# Substitutions in a nanobody directed at GemA

The target is the GemA protein of Endozoicomonadaceae, possibly a single domain of it.

Target sequence: MPSERYDHKAKSIIRIHVAKRELGLGDSEYREALKGQTGKTSCKGMTLGELFTVEAYFKKLGFKPKVKKQAFGKRKSPVSQGRQVDKIRAIWIDMAQDGFIRDGSENALEKWVERQSAQLNKGRGIEKVDWLEQEPYVCNQVLESLKKWQTRAIRKKAKEDKARG

Starting nanobody, numbered sequentially like the target: QLQLQESGPGLVKPSETLSLTCTVSGGSVDHSHYQWSWIRQPPGKGLEWIGHIHDSGSANYNPSLKNRVTISVDTSKNQFSLKLSSVTAADTAVYYCARWDQSDPGSESRGQGTLVTVSS

Predicted starting complex, target first:
């Protein structure tokens, strides 16, 4: 039975082509950049990890990906998705230090993220924490789920401590 | 020592509501780390996630079942339950309740399952 993943590749390729245009790269410069980062001269046949490597490189060169106008045009900064991923990691580590999470490692967080994000994607979760940067809606929902869990854990701990006196 | 036990009618008529209860012992449903899930396996097919609920009463459901499913938690009885409305023969399956420990994300505990047949 084929399992369709959310089309992360198609969205990544669109951003890469936008980056080529905005950085002013000619075809030769673009192909050299792809080859230098992945060994491939076009996005065709790249794995998702290779595509994200190219995106990271173009961001290093000064490309600033635009946030979707509906979500952004009111109040958010251009880098809010990256900050959300950092906040997810920080909350995970804080909860592990406080004893609410048994395994505070990145591998455990990846398992948690994949399962939580799958609820939004018909069972197809996002496999790496950094990949949430490419999916702002899913990233926000994962962050909110983690915040709500942290709040419940803190409240229950406070009740237990009060009952002991 | 955690035990999850499904209970409810094994036979349900088409168009009626399937109703199951999971009784939890050796642990508490009123705990912030857990998701309490219902899963089913139709004959000869793979497992299908139905939905889950937190201690807060907040639930999430499989979008394909969303309009027909309700999951609830009763902390006083240490139970959580499934109601699936307007059933058809396609809803015949072994139904499992489960606990997923968010604090140890590779860890899930599952009951032994109960067969529910939808038939006239």
């Amino acid at each position: 039975m084929p399992s369709e993943r959310y089309d992360h590749k198609a969205k990544s390729i669109i951003r890469i082509h936008v980056a080529k245009r905005e950085l002013g790269l000619g075809d030769s410069e673009y192909r050299e950049a792809l080859k230098g980062q992945t060994g491939k001269t076009s996005c065709k046949g790249m794995t998702l990890g290779e595509l994200f490597t190219v995106e990271a490189y173009f961001k290093k060169l000064g490309f600033k990906p635009k946030v979707k106008k509906q979500a952004f045009g009111k109040r958010k900064s251009p880098v809010s998705q990256g900050r959300q991923v950092d906040k997810i990691r920080a909350i995970w580590i804080d909860m592990a230090q406080d004893g609410f999470i048994r395994d505070g490692s990145e591998n455990a967080l990846e398992k948690w993220v994949e399962r939580q994000s799958a609820q939004l994607n018909k069972g197809r979760g996002i496999e790496k924490v950094d990949w949430l940067e490419q999916e702002p809606y899913v990233c926000n929902q994962v962050l909110e789920s983690l915040k709500k869990w942290q709040t419940r854990a803190i409240r229950k701990k406070a009740k237990e401590d009060k009952a002991r006196g | 020592q955690l035990q999850l036990q499904e209970s409810g009618p094994g036979l349900v008529k088409p168009s009626e509501t399937l109703s199951l209860t999971c009784t939890v012992s050796g642990g508490s449903v009123d705990h912030s780390h857990y998701q309490w899930s219902w899963i089913r396996q139709p004959p000869g097919k793979g497992l299908e996630w139905i939905g889950h609920i937190h201690d807060s009463g907040s639930a999430n459901y499989n979008p394909s079942l969303k309009n027909r499913v309700t999951i609830s938690v009763d902390t006083s009885k240490n139970q959580f339950s499934l109601k699936l409305s307007s059933v058809t023969a396609a809803d015949t399956a072994v139904y499992y309740c489960a606990r997923w420990d968010q604090s140890d994300p590779g860890s899930e505990s599952r009951g032994q399952g109960t067969l529910v047949t939808v038939s006239s």

Every structure and binding effect described here is predicted by computation, not measured.

## CDR1 and CDR2 beside target Arg152 and Lys156

The first nanobody mutant is p.Ser32Gly + p.Asn60Asp. Ser32 in CDR1 forms a backbone hydrogen bond to target Trp149 and rests against target Arg152 and Lys156, while Asn60 in CDR2 has no lasting partner. The pair is predicted to be neutral, so the starting design remains the baseline, the best design so far, from which each mutant is made. Gly32 only grazes target Lys156, and Asp60 target Lys148. Binder Asp30 also loses its salt bridge to target Lys156, and binder His33 its hydrogen bond to the backbone of target Phe100. The contacts do not explain why these losses are tolerated.

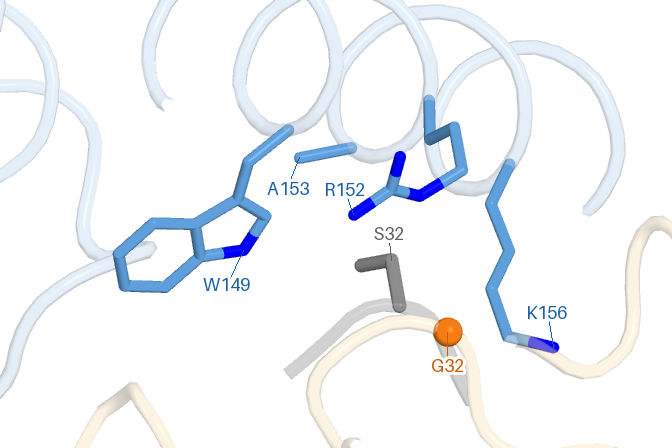
The p.Ser32Gly substitution, with the old side chain in gray, the new in orange, and target Trp149, Arg152, Ala153 and Lys156 in blue. The close-ups each come from a single predicted structure, whose polar contacts are dashed; the text counts only contacts that most of the models share.

In CDR2, p.His54Gly + p.Asp55Ser replaces a histidine lying against target Arg152 and an aspartate forming salt bridges with target Arg152 and Lys156. This mutant is predicted to bind worse. It cannot be placed reliably on the target. Losing a ring and a negative charge beside basic residues is a plausible cause, but the two effects cannot be separated.

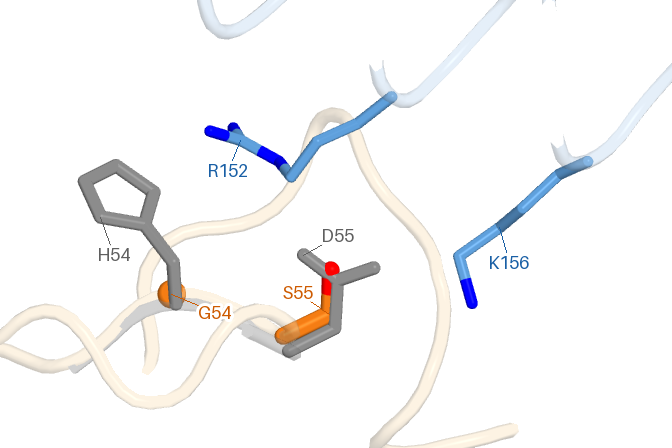
The p.His54Gly + p.Asp55Ser mutant laid onto the baseline pose, beside target Arg152 and Lys156.

## CDR3 along the target loop and helices

The mutant p.Ser103Trp + p.Glu108Thr alters CDR3. Ser103 fits against target Ile101 and Trp149 and shares a main-chain hydrogen bond with target Arg102, while Glu108 forms a salt bridge with target Arg115. The calculation disfavors the combination and yields no dependable binding geometry. The indole may be too large for the serine's site, and threonine cannot supply the glutamate's charge.

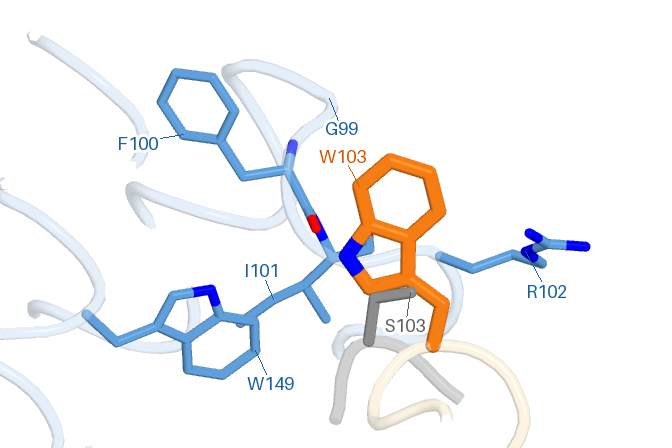
The p.Ser103Trp substitution superimposed on the baseline pose, near target Phe100, Ile101, Arg102 and Trp149.

With p.Ser103Val, the serine beside target Ile101, Arg102 and Trp149 changes alone. The substitution is predicted to be deleterious, and the pose is again uncertain. Since even valine is poorly accepted, the close approach of the two backbones probably calls for a small or polar side chain.

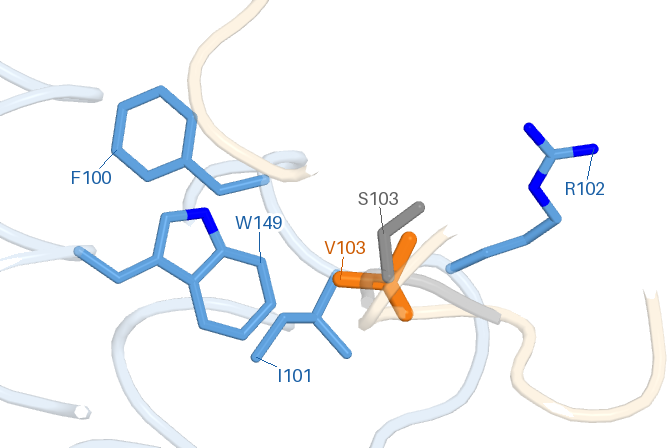
The p.Ser103Val substitution laid onto the baseline pose, with target Phe100, Ile101, Arg102 and Trp149.

In p.His54Gln + p.Pro105His, the CDR2 histidine next to target Arg152 changes together with a CDR3 proline nestled among target Trp92, Ala108, Lys111 and Trp112. The mutant is expected to be a weaker binder. Its new contacts cannot be assigned with confidence. Proline offers a compact nonpolar surface and restrains the loop, and histidine may do neither job well, although the change at binder position 54 could also contribute.

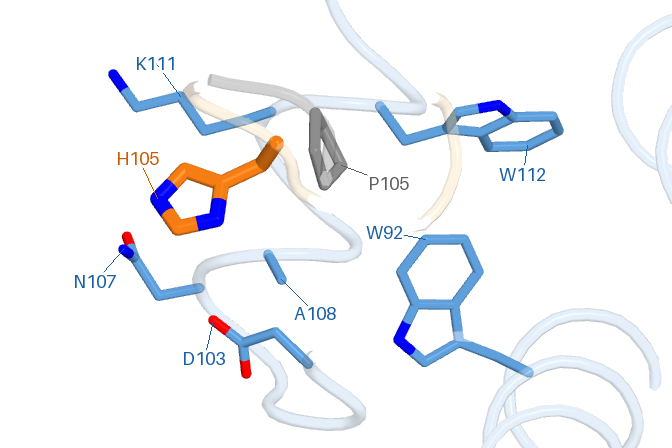
The p.Pro105His substitution among target Trp92, Ala108, Lys111 and Trp112.

## The charged margins of the interface

The substitution p.Ser56Asp affects a CDR2 serine that only brushes target Arg152. It is expected to enhance affinity and is carried into the baseline. Asp56 now lies against the arginine, while binder Gln35 loses its hydrogen bond to target Gln116. No salt bridge from Asp56 is modelled at this stage, but closer contact and attraction between opposite charges probably account for the gain.

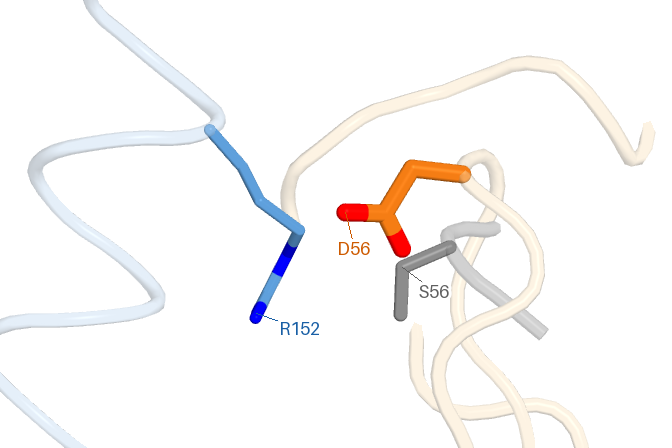
The p.Ser56Asp substitution next to target Arg152.

In CDR3, p.Asp104Trp + p.Glu108Gln replaces an aspartate in light contact with target Arg102 and the glutamate paired with target Arg115. The mutant is predicted to bind worse than the new baseline. Trp104 lies against target Arg102 and Asp103, and binder Ser103 gains a main-chain hydrogen bond to the latter, but Gln108 scarcely reaches target Arg115. The added contacts apparently do not make up for removing negative charges near the arginines.

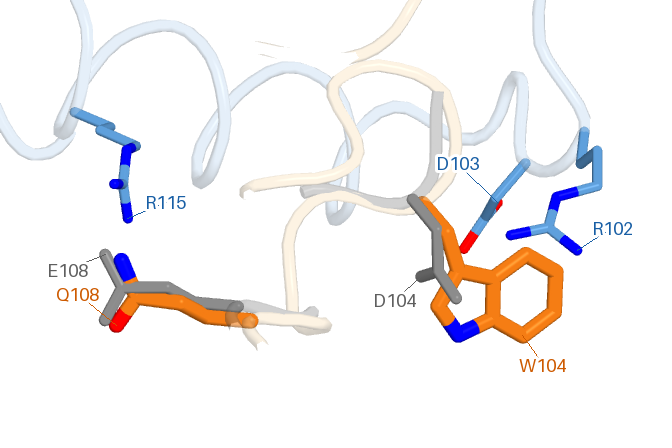
The p.Asp104Trp + p.Glu108Gln substitutions with target Arg102, Asp103 and Arg115.

The mutant p.Ser32Ala + p.Ser58Asp changes two serines. In the current baseline, Ser32 rests against target Arg152, Ala153 and Lys156, and Ser58 in CDR2 just reaches target Arg152. The pair is favored by the calculation, and this mutant becomes the baseline. Ala32 keeps the same neighbors, Asp58 forms a salt bridge with the arginine, and binder Gln35 regains its bond to target Gln116. The new ion pair is a plausible explanation, though neither substitution is tested alone.

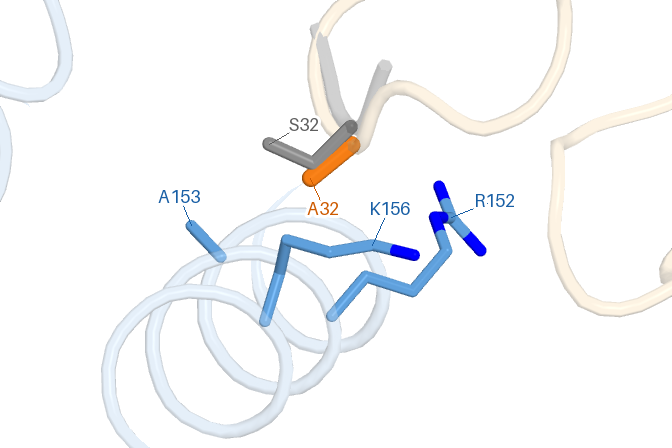
The p.Ser32Ala substitution beside target Arg152, Ala153 and Lys156.

Next, p.His31Asn + p.Asp55Glu exchanges a CDR1 histidine with no stable target contact and lengthens the CDR2 acid paired with target Lys156. Together the substitutions are predicted to be beneficial, and both join the baseline. Asn31 likewise has no steady partner, Glu55 only skims target Arg152 and Lys156, and binder His54 loses a hydrogen bond to that arginine. These contacts do not explain the improvement.

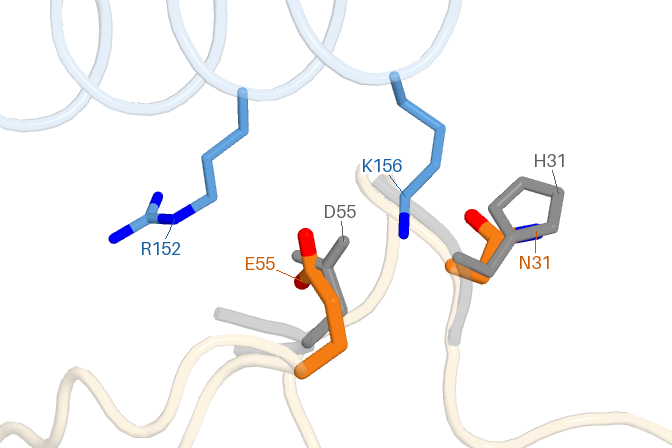
The p.His31Asn + p.Asp55Glu substitutions with target Arg152 and Lys156.

## The center, around target Trp112, Gln116 and Trp149

The mutant p.His33Val + p.Gln102Met alters the partners of two target tryptophans. His33 in CDR1 leans on target Phe100 and hydrogen-bonds to target Trp149. Gln102 in CDR3 lies against target Trp112 and Trp149 and hydrogen-bonds to the former. This mutant is expected to be a far weaker binder. Val33 hardly touches target Trp149, and Met102 keeps the packing without the hydrogen bond. Binder Ala32 and Trp100 also lose contact with target Lys156 and Gln116, respectively. The target tryptophans thus seem to need polar partners as well as nonpolar cover.

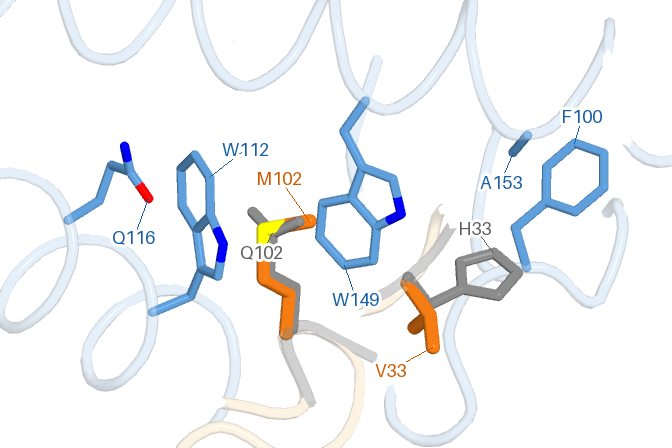
The p.His33Val + p.Gln102Met substitutions among target Phe100, Trp112, Gln116 and Trp149.

In p.His33Asn + p.Asp104Arg, the same histidine changes along with Asp104, which in this baseline forms a salt bridge with target Arg102. The combination is expected to reduce affinity. Asn33 preserves the hydrogen bond to target Trp149 but not the contact with target Phe100, Arg104 brings a positive charge close to target Arg102, and binder Ala32 no longer rests on target Lys156. Both charge repulsion and lost packing may contribute.

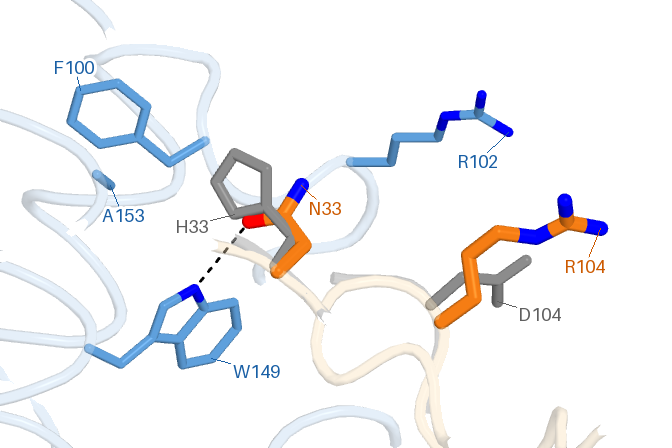
The p.His33Asn + p.Asp104Arg substitutions near target Phe100, Arg102 and Trp149.

The single substitution p.Gln35Tyr replaces a CDR1 glutamine that now hydrogen-bonds to target Gln116 and Gln119. It is predicted to be strongly deleterious. Tyr35 bonds to and lies against target Gln116 but loses the bond to target Gln119. Binder Trp100 gives up its contact with target Gln116, and binder Ala32 its backbone bond to target Trp149. The rigid ring probably displaces neighboring interactions, whereas the slimmer amide can link successive turns of the target helix.

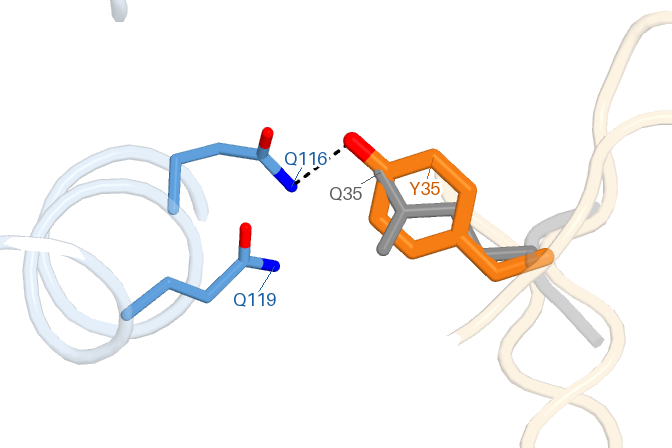
The p.Gln35Tyr substitution facing target Gln116 and Gln119.

Two aromatic residues change in p.His33Phe + p.Trp100Tyr: the histidine beside target Phe100 and Trp149, and the CDR3 tryptophan spanning target Trp112, Arg115 and Gln116. The calculation strongly disfavors this mutant. Phe33 touches target Phe100, Trp149, Ala153 and Lys156 but cannot form the histidine's hydrogen bond. Tyr100 retains only target Arg115, and binder Gln35 loses its bond to target Gln119. Aromatic character alone appears insufficient at one or both positions.

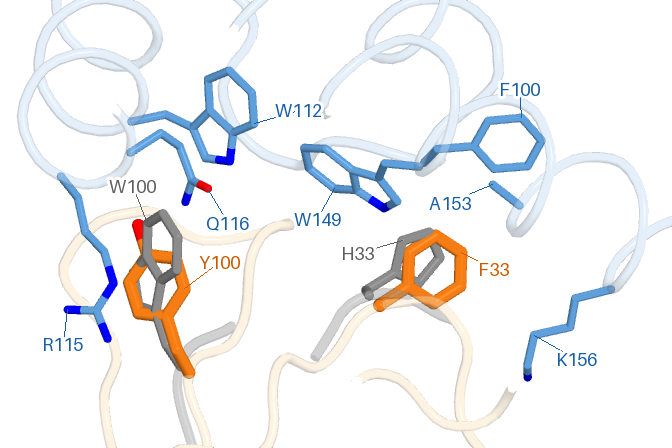
The p.His33Phe + p.Trp100Tyr substitutions with target Phe100, Trp112, Arg115, Gln116 and Trp149.

The mutant p.Trp100Ile + p.Gln102His replaces that tryptophan and the glutamine that shares target Trp112 with it. It is predicted to bind much worse. Ile100 reaches only target Arg115, while His102 keeps the hydrogen bond to target Trp112 but lies against target Trp149 alone. Target Arg152 gains bonds with binder His54 and Glu55 and loses its salt bridge with binder Asp56. Binder Ala32 and Gln35 lose their hydrogen bonds to target Trp149 and Gln119, respectively. Poorer coverage of target Trp112 is a likely part of the penalty.

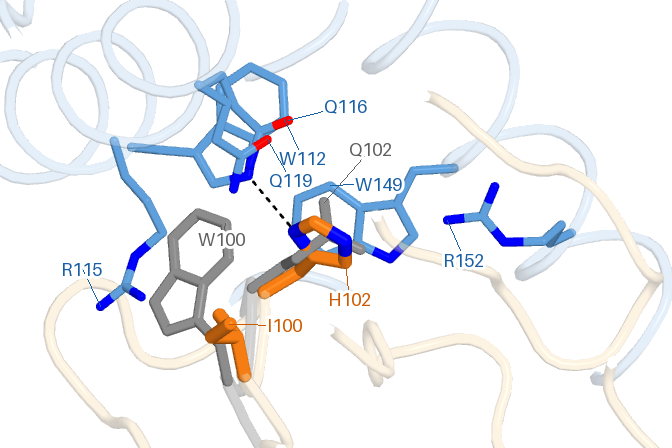
The p.Trp100Ile + p.Gln102His substitutions near target Trp112, Arg115, Gln116 and Trp149.

With p.His54Tyr + p.Trp100Asp, the histidine against target Arg152 changes along with the same broadly packed tryptophan. The pair is expected to reduce affinity. Tyr54 still rests on the arginine, and Asp100 trades the indole's packing for a salt bridge with target Arg115. The bonds from binder Ala32 to target Trp149 and from binder Gln35 to target Gln119 again disappear. The ion pair may partly offset the lost surface, since the penalty is milder than in the other Trp100 mutants, but the accompanying substitutions differ.

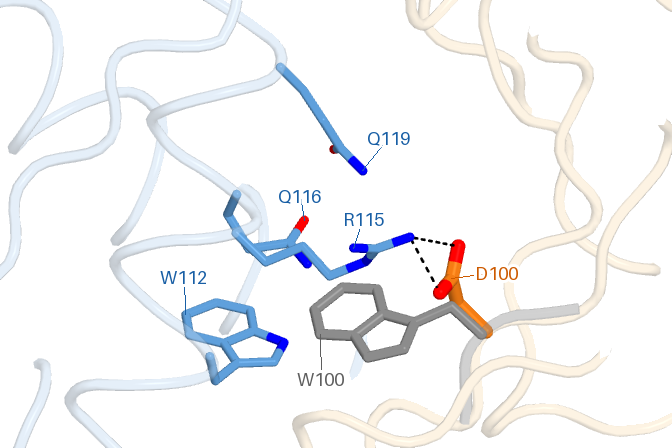
The p.Trp100Asp substitution beside target Trp112, Arg115, Gln116 and Gln119.

The mutant p.His33Ile + p.Gln102Glu replaces the hydrogen-bonding partners of target Trp149 and Trp112. It is expected to be a much weaker binder, and no trustworthy pose emerges. Isoleucine has no polar side-chain group, and glutamate would place a charge against aromatic rings, where shedding water is costly. Either could underlie the result.

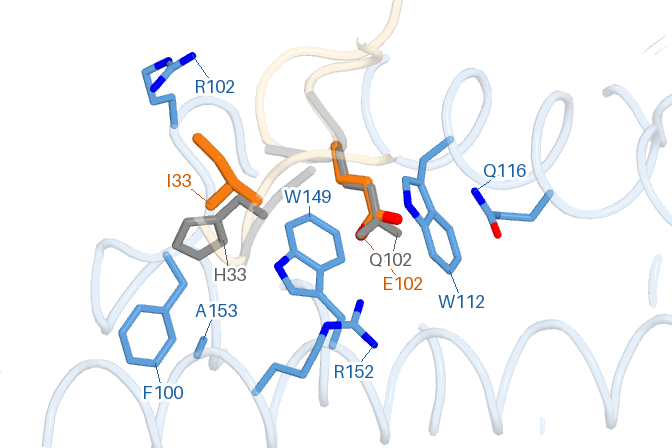
The p.His33Ile + p.Gln102Glu substitutions with target Phe100, Trp112, Gln116 and Trp149.

## The interface as a whole

The best design of the series carries p.His31Asn + p.Ser32Ala + p.Asp55Glu + p.Ser56Asp + p.Ser58Asp. It is predicted to bind far better than the starting nanobody, and its interface is modelled with confidence.

Final sequence: QLQLQESGPGLVKPSETLSLTCTVSGGSVDNAHYQWSWIRQPPGKGLEWIGHIHEDGDANYNPSLKNRVTISVDTSKNQFSLKLSSVTAADTAVYYCARWDQSDPGSESRGQGTLVTVSS

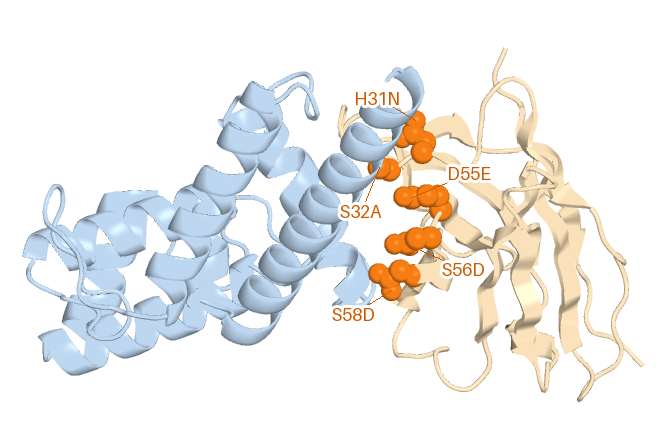
The whole final complex, with the target in pale blue, the binder in pale orange and the side chains that differ from the start as orange spheres.

At the center, the predictions favor a binder that combines close packing with hydrogen bonds. His33 and Gln102 provide polar partners for target Trp149 and Trp112, the amide of Gln35 links target Gln116 and Gln119, and the broad ring of Trp100 covers target Trp112, Arg115 and Gln116. A small Ser103 suits the target loop, and a compact Pro105 fits against target Trp92 and Trp112. Of these binder positions, only 35 and 103 are tested singly, so the roles of the others are less certain.

Around this center, the predictions favor acidic binder residues opposite basic target residues. Asp56 and Asp58 pair with target Arg152, Asp58 also with target Lys148, Asp30 with target Lys156, Asp104 with target Arg102, and Glu108 with target Arg115. They disfavor bulkier side chains at binder positions 35 and 103, along with mutants that shrink Trp100, make positions 33 or 102 nonpolar, or remove or reverse the negative charges facing the target's arginines.